# Mutations in a minibinder against a bacterial DUF1801 protein

The target is a bacterial DUF1801 domain-containing protein.

Target sequence: MVKETDTYYLNISEPNRCTLLALRDVILDLDETIIEFLKHKIPCFEYGGKVFCYLWIDKETNKPCILMQEGKKLNHLDLEKTKHKQIEIFRINPNEDLPIKKIISVLNTGLEFLKKE

Starting minibinder: MDERYESLRDVARDVLRAFEESLESFLRNFDRTRRALRGQRGSPAGRRLHGLLYFARFNPRIRRELAEFLREFLAEPAQ

Predicted starting complex, target first:
Amino acid sequence: MVKETDTYYLNISEPNRCTLLALRDVILDLDETIIEFLKHKIPCFEYGGKVFCYLWIDKETNKPCILMQEGKKLNHLDLEKTKHKQIEIFRINPNEDLPIKKIISVLNTGLEFLKKE
Amino acid sequence: MDERYESLRDVARDVLRAFEESLESFLRNFDRTRRALRGQRGSPAGRRLHGLLYFARFNPRIRRELAEFLREFLAEPAQ
């Protein structure tokens, strides 16, 4: 059975589709209680009823991105500021090996922040 | 990785072989081959194969993409 989120990924061209799927798996593997659904037409991941992060393709650069909902509060060196006051972004080059350690570091920092709220 | 696989190319060959036999053969081998690819998702080729396998079970367009990818990938010389 095709999930609504599966349809989102199926409509994305490579190399972005497989990159977003790999990021999805990394996010979901962090904690079994994280859920995925579409919000604002992009994949949204929640922990304990709170928005944790989104997966997104920046149309200007055509690059996959992780949007950290509480990014400004995390003060993580690998996150970039955005025009949004709270959301910060981690950009992925889909043609290279994934920087797995940095990705996990960013995600764990965000997850630990949500666990303390 | 499963002990029978020494490289990403070994997994790719096994997937292509099963896929060319039948959809039933592909599905029978799905869990083993996808599990072998978990540690390979960091590289572009590894995550491409891992992601395509997920959808190939129920999407004919993705099955065609998988076959094309496997043939192209395996036609390249090993490093």
């Amino acid at each position: 059975m095709v999930k609504e989120t599966d349809t989102y990924y199926l409509n994305i061209s490579e190399p972005n589709r497989c990159t977003l799927l790999a990021l999805r798996d990394v996010i979901l593997d962090l904690d079994e209680t994280i859920i995925e659904f579409l919000k604002h037409k992009i994949p949204c991941f929640e922990y304990g009823g709170k928005v944790f992060c989104y997966l997104w393709i920046d149309k200007e650069t055509n690059k996959p991105c992780i949007l950290m909902q509480e990014g400004k509060k995390l003060n993580h060196l690998d996150l970039e500021k955005t025009k949004h006051k709270q959301i910060e972004i981690f950009r992925i080059n889909p043609n290279e090996d994934l920087p797995i350690k940095k990705i996990i570091s960013v995600l764990n920092t965000g997850l630990e922040f949500l666990k303390k709220e | 990785m499963d002990e029978r696989y020494e490289s990403l190319r070994d997994v790719a060959r096994d997937v292509l072989r099963a896929f060319e036999e039948s959809l039933e053969s592909f599905l029978r081998n799905f869990d083993r081959t996808r599990r072998a690819l978990r540690g390979q998702r960091g590289s572009p080729a590894g995550r491409r194969l891992h992601g395509l396998l997920y959808f190939a079970r129920f999407n004919p367009r993705i099955r065609r993409e998988l076959a094309e990818f496997l043939r192209e990938f395996l036609a390249e010389p090993a490093q």

All structures and outcomes described here are computed predictions, not measurements.

## Trial 1: Glu21 to Arg

Changing the binder's Glu21 to Arg leaves the design level with the start, which remains the current lead. Neither side chain at this helix 1 position keeps a contact with the target, which probably explains why reversing the charge matters so little.

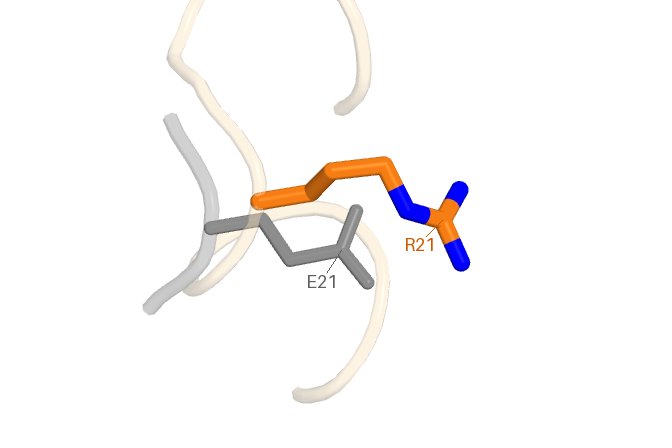
Glu21 to Arg, with the old side chain gray and the new one orange; target residues, blue in other close-ups, are too distant to appear. These views use one predicted model apiece and draw its polar contacts as dashes; the description keeps to bonds found in a majority of the models.

## Trial 2: Tyr54 to Gly and Ile62 to Trp

With Tyr54 to Gly and Ile62 to Trp, the design scores far below the current lead. Tyr54, in helix 3, only brushes the target's Asp6 and Arg24, while Ile62, in helix 4, rests against its Leu10. The mutant cannot be placed reliably on the target. Glycine may loosen the helix, or tryptophan may be too bulky.

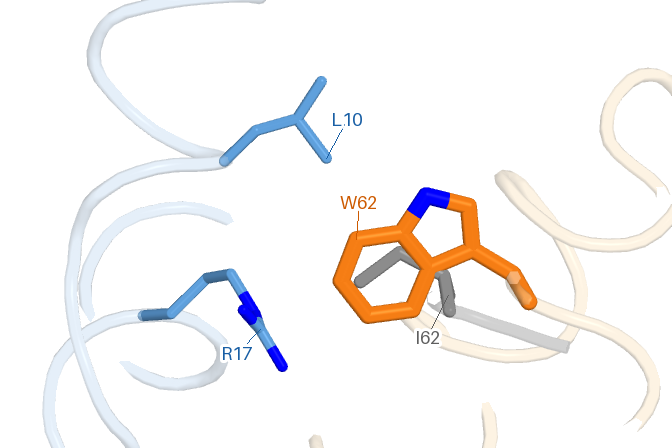
Ile62 to Trp, beside the target's Leu10 and Arg17.

## Trial 3: Tyr54 to Arg and Glu65 to Trp

Tyr54 to Arg with Glu65 to Trp is expected to give a much weaker binder. Glu65, in helix 4, forms a salt bridge with the target's Arg17, despite lying near its like-charged Glu14. Tryptophan cannot supply that charge pairing, but the mutant's position is too uncertain to show which mutation is responsible.

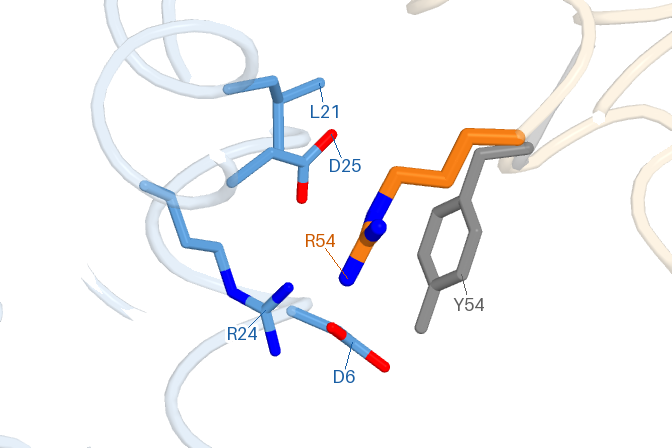
Tyr54 to Arg, with the target's Asp6, Leu21, Arg24 and Asp25.

## Trial 4: Ile62 to Ala

The modelled interface deteriorates with Ile62 to Ala. Isoleucine reaches the target's Leu10, whereas alanine makes no lasting contact. The binder's Arg61 also ceases to sit near the like-charged target Arg17, but any relief appears too small to offset the lost hydrophobic packing.

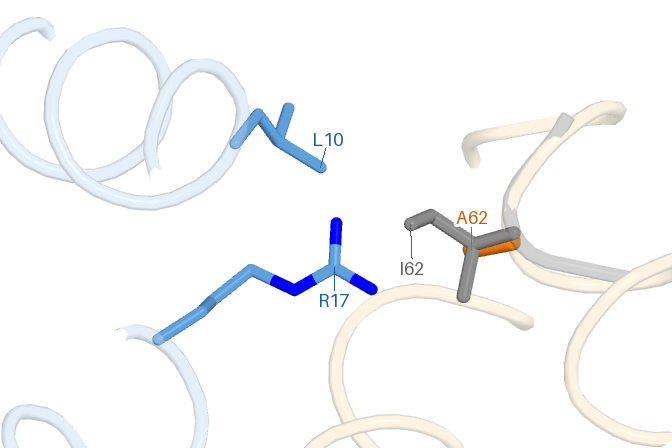
Ile62 to Ala, near the target's Leu10 and Arg17.

## Trial 5: Leu23 to Pro and Gly51 to Ser

Leu23 to Pro with Gly51 to Ser scores about the same as the current lead, and neither is kept. Binder position 23, in helix 2, has no stable target contact in either form. In helix 3, Gly51 grazes the target's Leu21, while serine hydrogen-bonds to its Glu14 and meets its Cys18. These gains may be cancelled by the loss of salt bridges from the binder's Arg34, Arg41 and Arg48 to the target's Asp25, Asp29 and Glu14, respectively.

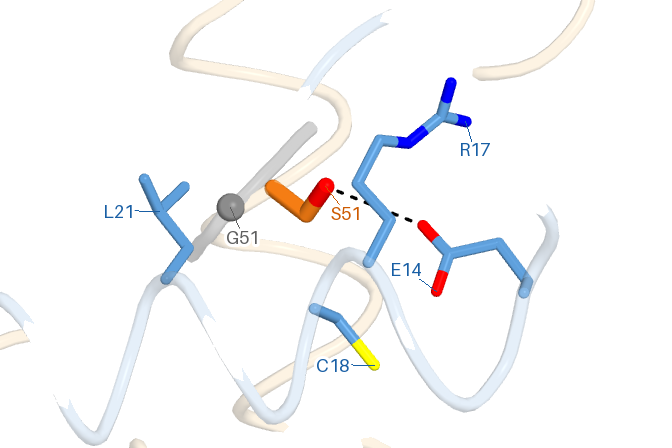
Gly51 to Ser, among the target's Glu14, Arg17, Cys18 and Leu21.

## Trial 6: Gly42 to Val and Phe55 to Leu

The modelled interface improves with Gly42 to Val and Phe55 to Leu, and this design becomes the current lead. Loop residue 42 keeps its backbone hydrogen bond to the target's Leu98, and valine adds packing against target Asp97 and Ile100.

In helix 3, leucine retains phenylalanine's hydrophobic partners, target Leu10 and Leu21, while trading target Asp6 and Tyr9 for Arg17. The binder's Phe58 and Asn59 now reach the target's Asp6 and Leu10, respectively. The smaller leucine may let its neighbors settle closer, though either mutation could account for the gain.

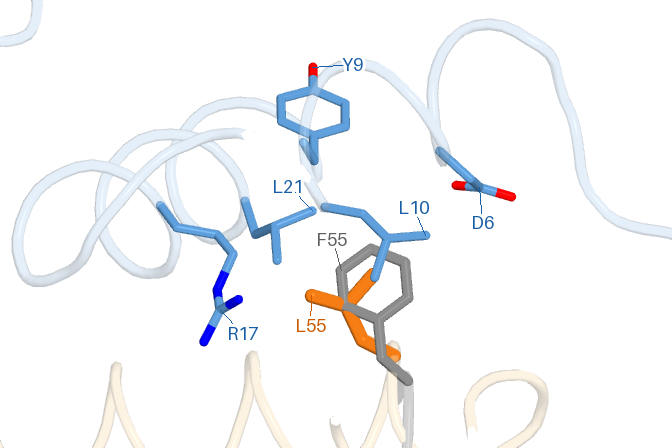
Phe55 to Leu, with the target's Asp6, Tyr9, Leu10, Arg17 and Leu21.

## Trial 7: Arg47 to Gly and Leu55 to Thr

Combining Arg47 to Gly with Leu55 to Thr puts the design far below the current lead. Arg47, in helix 3, lies against the target's Cys18, Ala22 and Leu98 and hydrogen-bonds to its Thr19 and the backbone of its Pro94 and Glu96. Glycine has no side chain to do this, and threonine is shorter and more polar than leucine. No dependable bound arrangement emerges, plausibly because both sites are weakened.

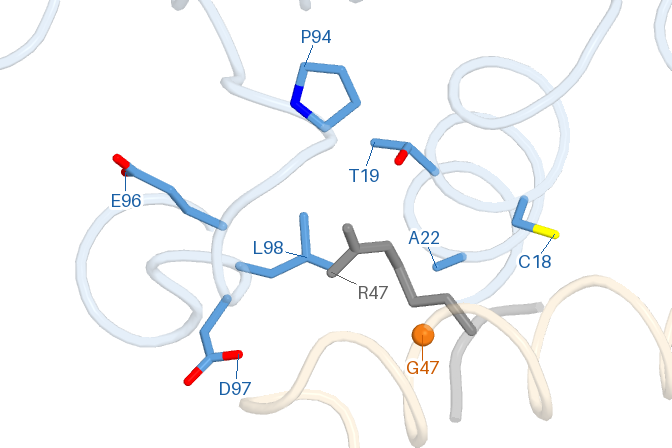
Arg47 to Gly, with target residues including Cys18, Thr19, Pro94 and Glu96.

## Trial 8: Val42 to Phe and Arg48 to Lys

Val42 to Phe and Arg48 to Lys leave predicted binding essentially unchanged, so the current lead stands. Phenylalanine preserves the backbone bond and leans on the target's Leu98 and Ile100. In helix 3, Arg48 contacts target Cys18 and forms a salt bridge with target Glu14, but lysine hardly reaches either. The mutations may offset each other, or each may matter little.

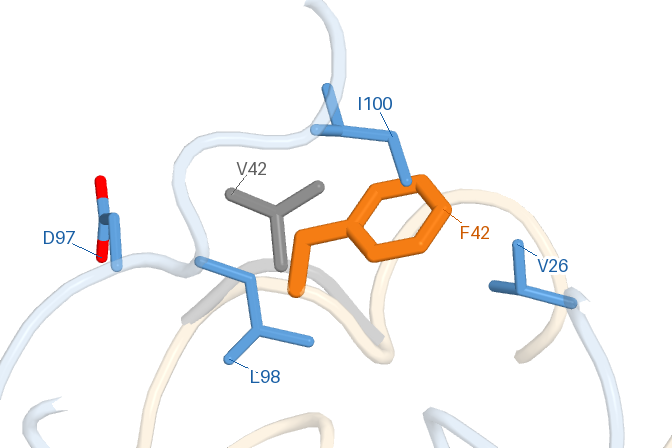
Val42 to Phe, near the target's Val26, Asp97, Leu98 and Ile100.

## Trial 9: Tyr54 to Arg and Arg61 to Asp

A design carrying Tyr54 to Arg and Arg61 to Asp is expected to be a weaker binder. In the current lead, Tyr54 hydrogen-bonds to the target's Asp6 and touches its Leu21. Arginine keeps the latter contact but abandons Asp6 to pair with target Asp25, close to the positive target Arg24. The binder's Arg34, Arg41 and Arg48 lose salt bridges, suggesting a disturbed charge network. Position 61, in helix 4, gives up only a faint contact with target Leu10.

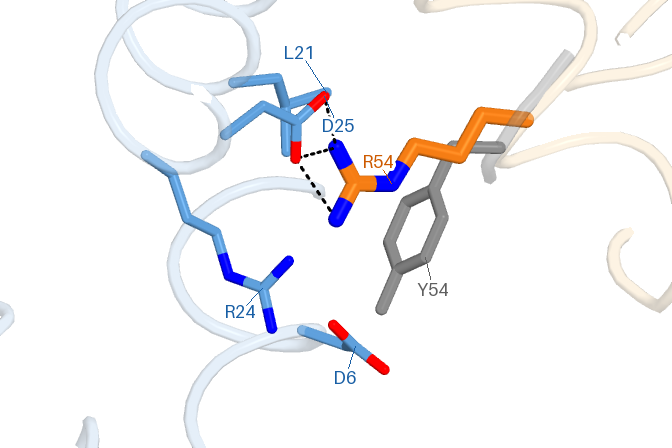
Tyr54 to Arg, beside the target's Asp6, Leu21, Arg24 and Asp25.

## Trial 10: Arg47 to Trp and Phe58 to Gln

With Arg47 to Trp and Phe58 to Gln, the modelled interface deteriorates sharply. Tryptophan still covers the target's Ala22 and Leu98 but makes none of arginine's hydrogen bonds, so bulk seems a poor substitute. Further along helix 3, glutamine forfeits phenylalanine's packing against target Val2 and Asp6 and merely skims target Met1, which may also contribute.

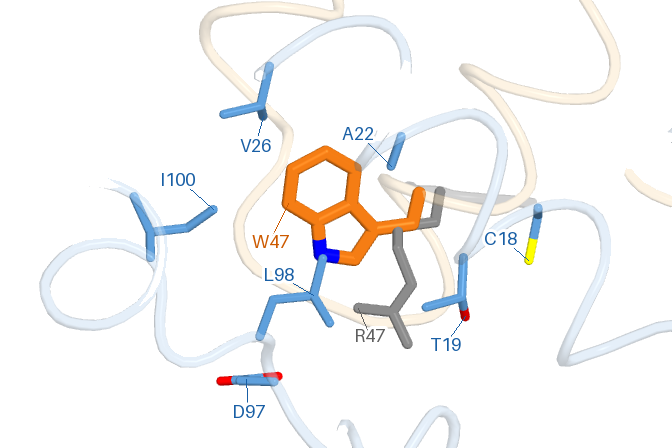
Arg47 to Trp, with target residues including Cys18, Thr19, Ala22 and Leu98.

## Trial 11: Arg41 to Ile

Arg41 to Ile scores above the current lead and is carried forward. This helix 2 residue exchanges salt bridges with the target's Asp25 and Asp29 for nonpolar contact with its Ala22, and the binder's His50 gains packing against that same Asp25. Exposed salt bridges often yield little because water competes for the charges. Closer packing may therefore be worth more here, even though the binder's Arg34 now approaches the like-charged target Arg24.

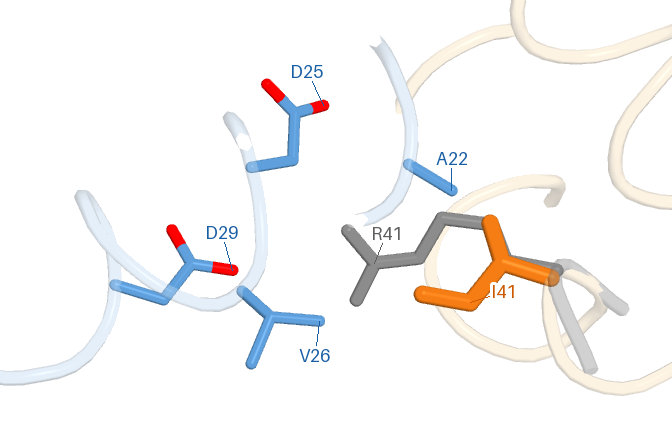
Arg41 to Ile, with the target's Ala22, Asp25, Val26 and Asp29.

## Trial 12: Leu55 to Lys and Ile62 to Leu

Weaker binding is expected from Leu55 to Lys with Ile62 to Leu. Both original residues contact the target's Leu10, and neither replacement does. Lysine also loses target Leu21 and brings a positive charge near target Arg17, while the binder's Tyr54 lets go of target Asp6. New contacts from helix 2 apparently cannot make up for the disrupted hydrophobic patch.

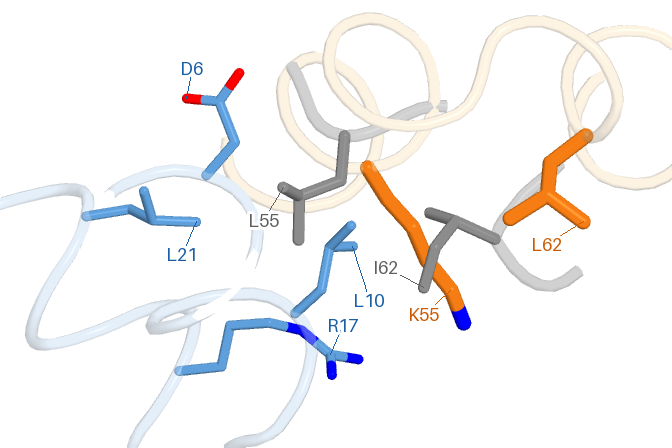
Leu55 to Lys and Ile62 to Leu, with the target's Asp6, Leu10, Arg17 and Leu21.

## Trial 13: Arg34 to Trp

Arg34 to Trp scores on a par with the current lead and is not retained. In helix 2, arginine pairs with the target's Asp25 but sits near its Arg24, whereas tryptophan simply rests against Asp25. Removing an attraction and a repulsion while adding packing may be a roughly even exchange.

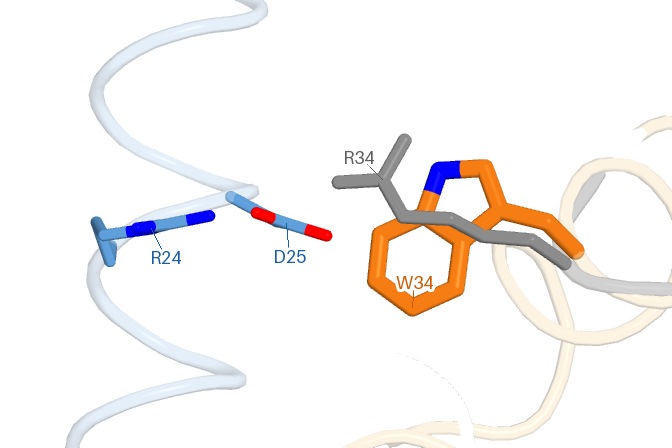
Arg34 to Trp, beside the target's Arg24 and Asp25.

## Trial 14: Arg48 to Asn and His50 to Trp

The design with Arg48 to Asn and His50 to Trp scores far below the current lead. Short, neutral asparagine loses the salt bridge to the target's Glu14 and scarcely meets its Cys18. At position 50 in helix 3, tryptophan keeps contact with target Asp25 but lacks histidine's hydrogen bond. Similar losses at position 48 are tolerated in trial 8, so suspicion leans toward position 50.

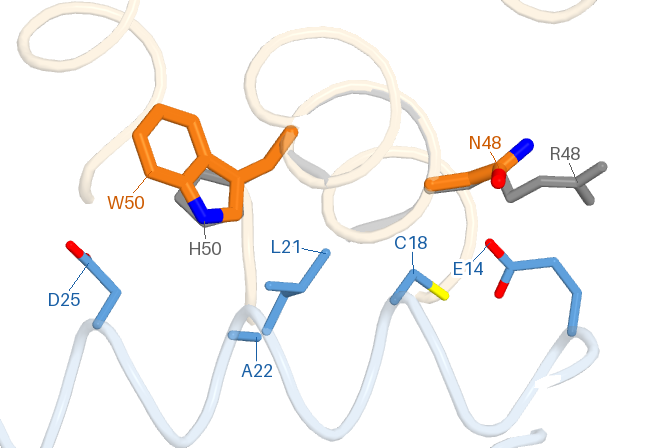
His50 to Trp and Arg48 to Asn, with target residues including Glu14, Cys18 and Asp25.

## Trial 15: His50 to Phe and Gly51 to Ser

His50 to Phe with Gly51 to Ser makes the modelled interface deteriorate greatly. Phenylalanine, like tryptophan, touches the target's Asp25 without hydrogen-bonding to it. Serine presses against target Cys18 and Leu21, and the binder's Arg48 leaves Cys18 and nears the positive target Arg17. Since serine is tolerated in trial 5, the missing histidine bond is the likelier cause, although no trial isolates it.

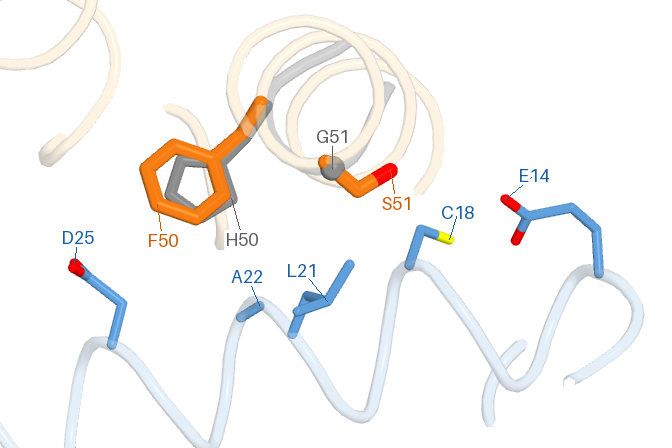
His50 to Phe and Gly51 to Ser, with target residues including Cys18, Leu21 and Asp25.

## Trial 16: Phe30 to Tyr and Val42 to Gly

With Phe30 to Tyr and Val42 to Gly, the design is expected to be a stronger binder and becomes the current lead. Position 30, in helix 2, holds no steady target contact with either ring. Glycine gives up valine's packing against the target's Asp97 and Ile100 but keeps the backbone bond to its Leu98. The binder's Arg38 gains contact with target Val26, but the mutated residues' own contacts do not explain the improvement.

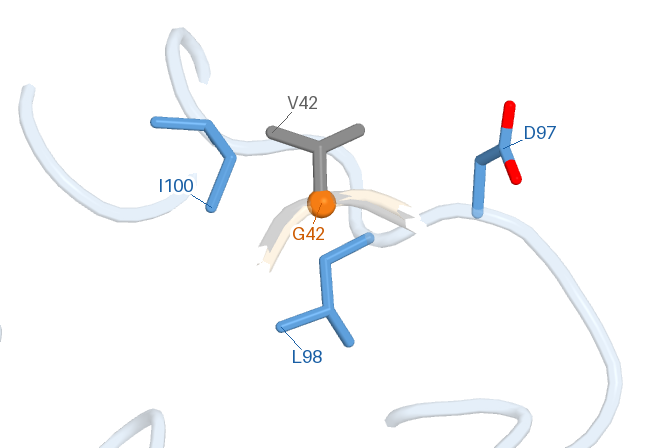
Val42 to Gly, beside the target's Asp97, Leu98 and Ile100.

## Trial 17: Leu27 to Pro and Gly42 to Val

Leu27 to Pro with Gly42 to Val scores far below the current lead. Valine regains the target's Asp97 and Ile100, while the binder's Arg38 loses target Val26. Position 27 has no lasting target contact, but proline there could distort helix 2. This remains uncertain, since proline is tolerated at position 23 and valine may share the cost.

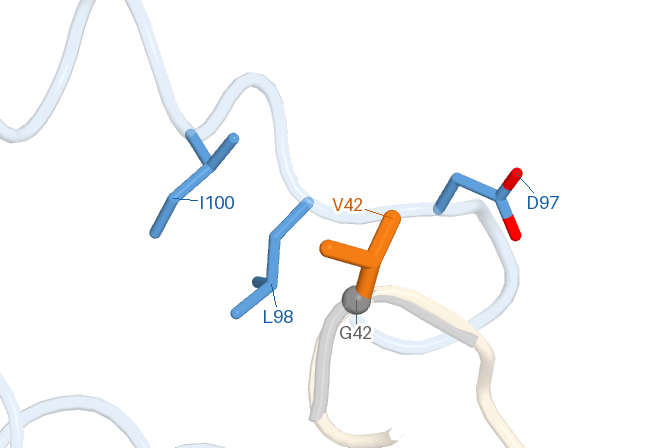
Gly42 to Val, with the target's Asp97, Leu98 and Ile100.

## Trial 18: Pro44 to Glu and Gly51 to Leu

Pro44 to Glu and Gly51 to Leu are expected to make a much weaker binder. In helix 3, proline sits against the target's Glu96, a contact that the like-charged glutamate does not keep. Leucine reaches target Glu14 and Arg17, but the binder shifts: its Arg47 loses the hydrogen bond to target Thr19, and its Arg38 parts from target Val26 and Asp29. A large side chain at position 51 may wedge the helix out of place.

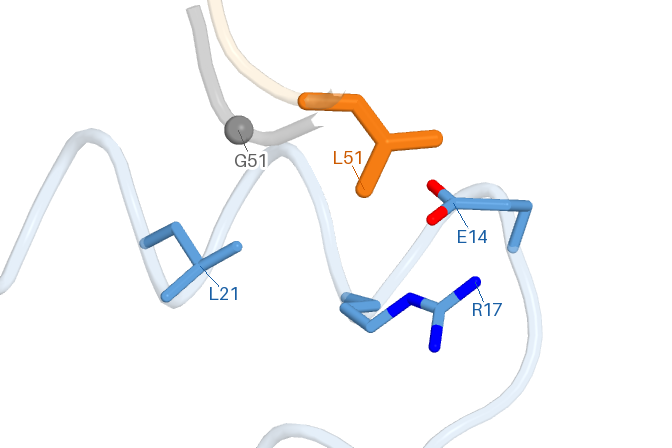
Gly51 to Leu, near the target's Glu14, Arg17 and Leu21.

## The design with Phe30 to Tyr, Arg41 to Ile and Phe55 to Leu

The best design comes from trial 16. It carries Phe30 to Tyr, Arg41 to Ile and Phe55 to Leu, with position 42 back at glycine. It scores far above the start, and its interface is predicted with confidence.

Final minibinder: MDERYESLRDVARDVLRAFEESLESFLRNYDRTRRALRGQIGSPAGRRLHGLLYLARFNPRIRRELAEFLREFLAEPAQ

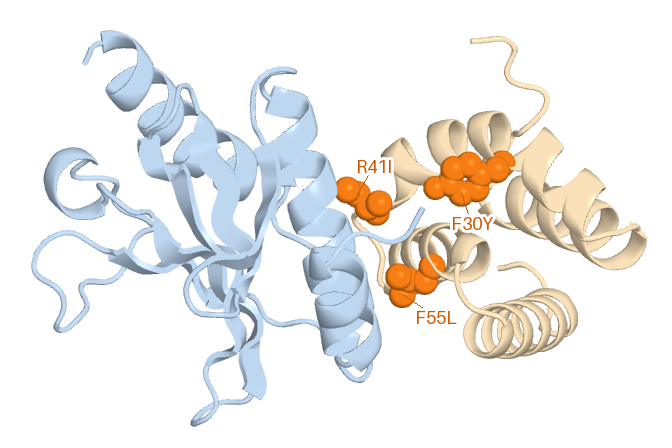
The final complex, with the target pale blue, the binder pale orange and side chains that differ from the start as orange spheres.

## What this target wants from a binder

The predictions favor hydrophobic side chains over the target's Leu10 and Leu21, supplied by the binder's Leu55 and Ile62, with Tyr54 and Phe58 extending the contact toward the target's N terminus. They also prefer isoleucine to arginine at binder position 41, against target Ala22.

The favored polar contacts appear specific, though the evidence comes from paired mutations. Binder Arg47 hydrogen-bonds to the target's Thr19 and loop backbone, binder His50 to target Asp25, and the backbone of binder Gly42 to target Leu98. Salt bridges from binder positions 34 and 48 look more replaceable.

The models argue against shortening binder residue 62 to alanine. More tentatively, they disfavor replacing Arg47 or His50, putting arginine at 54 or polar side chains at 55, adding a bulky residue at 51, and introducing proline at 27.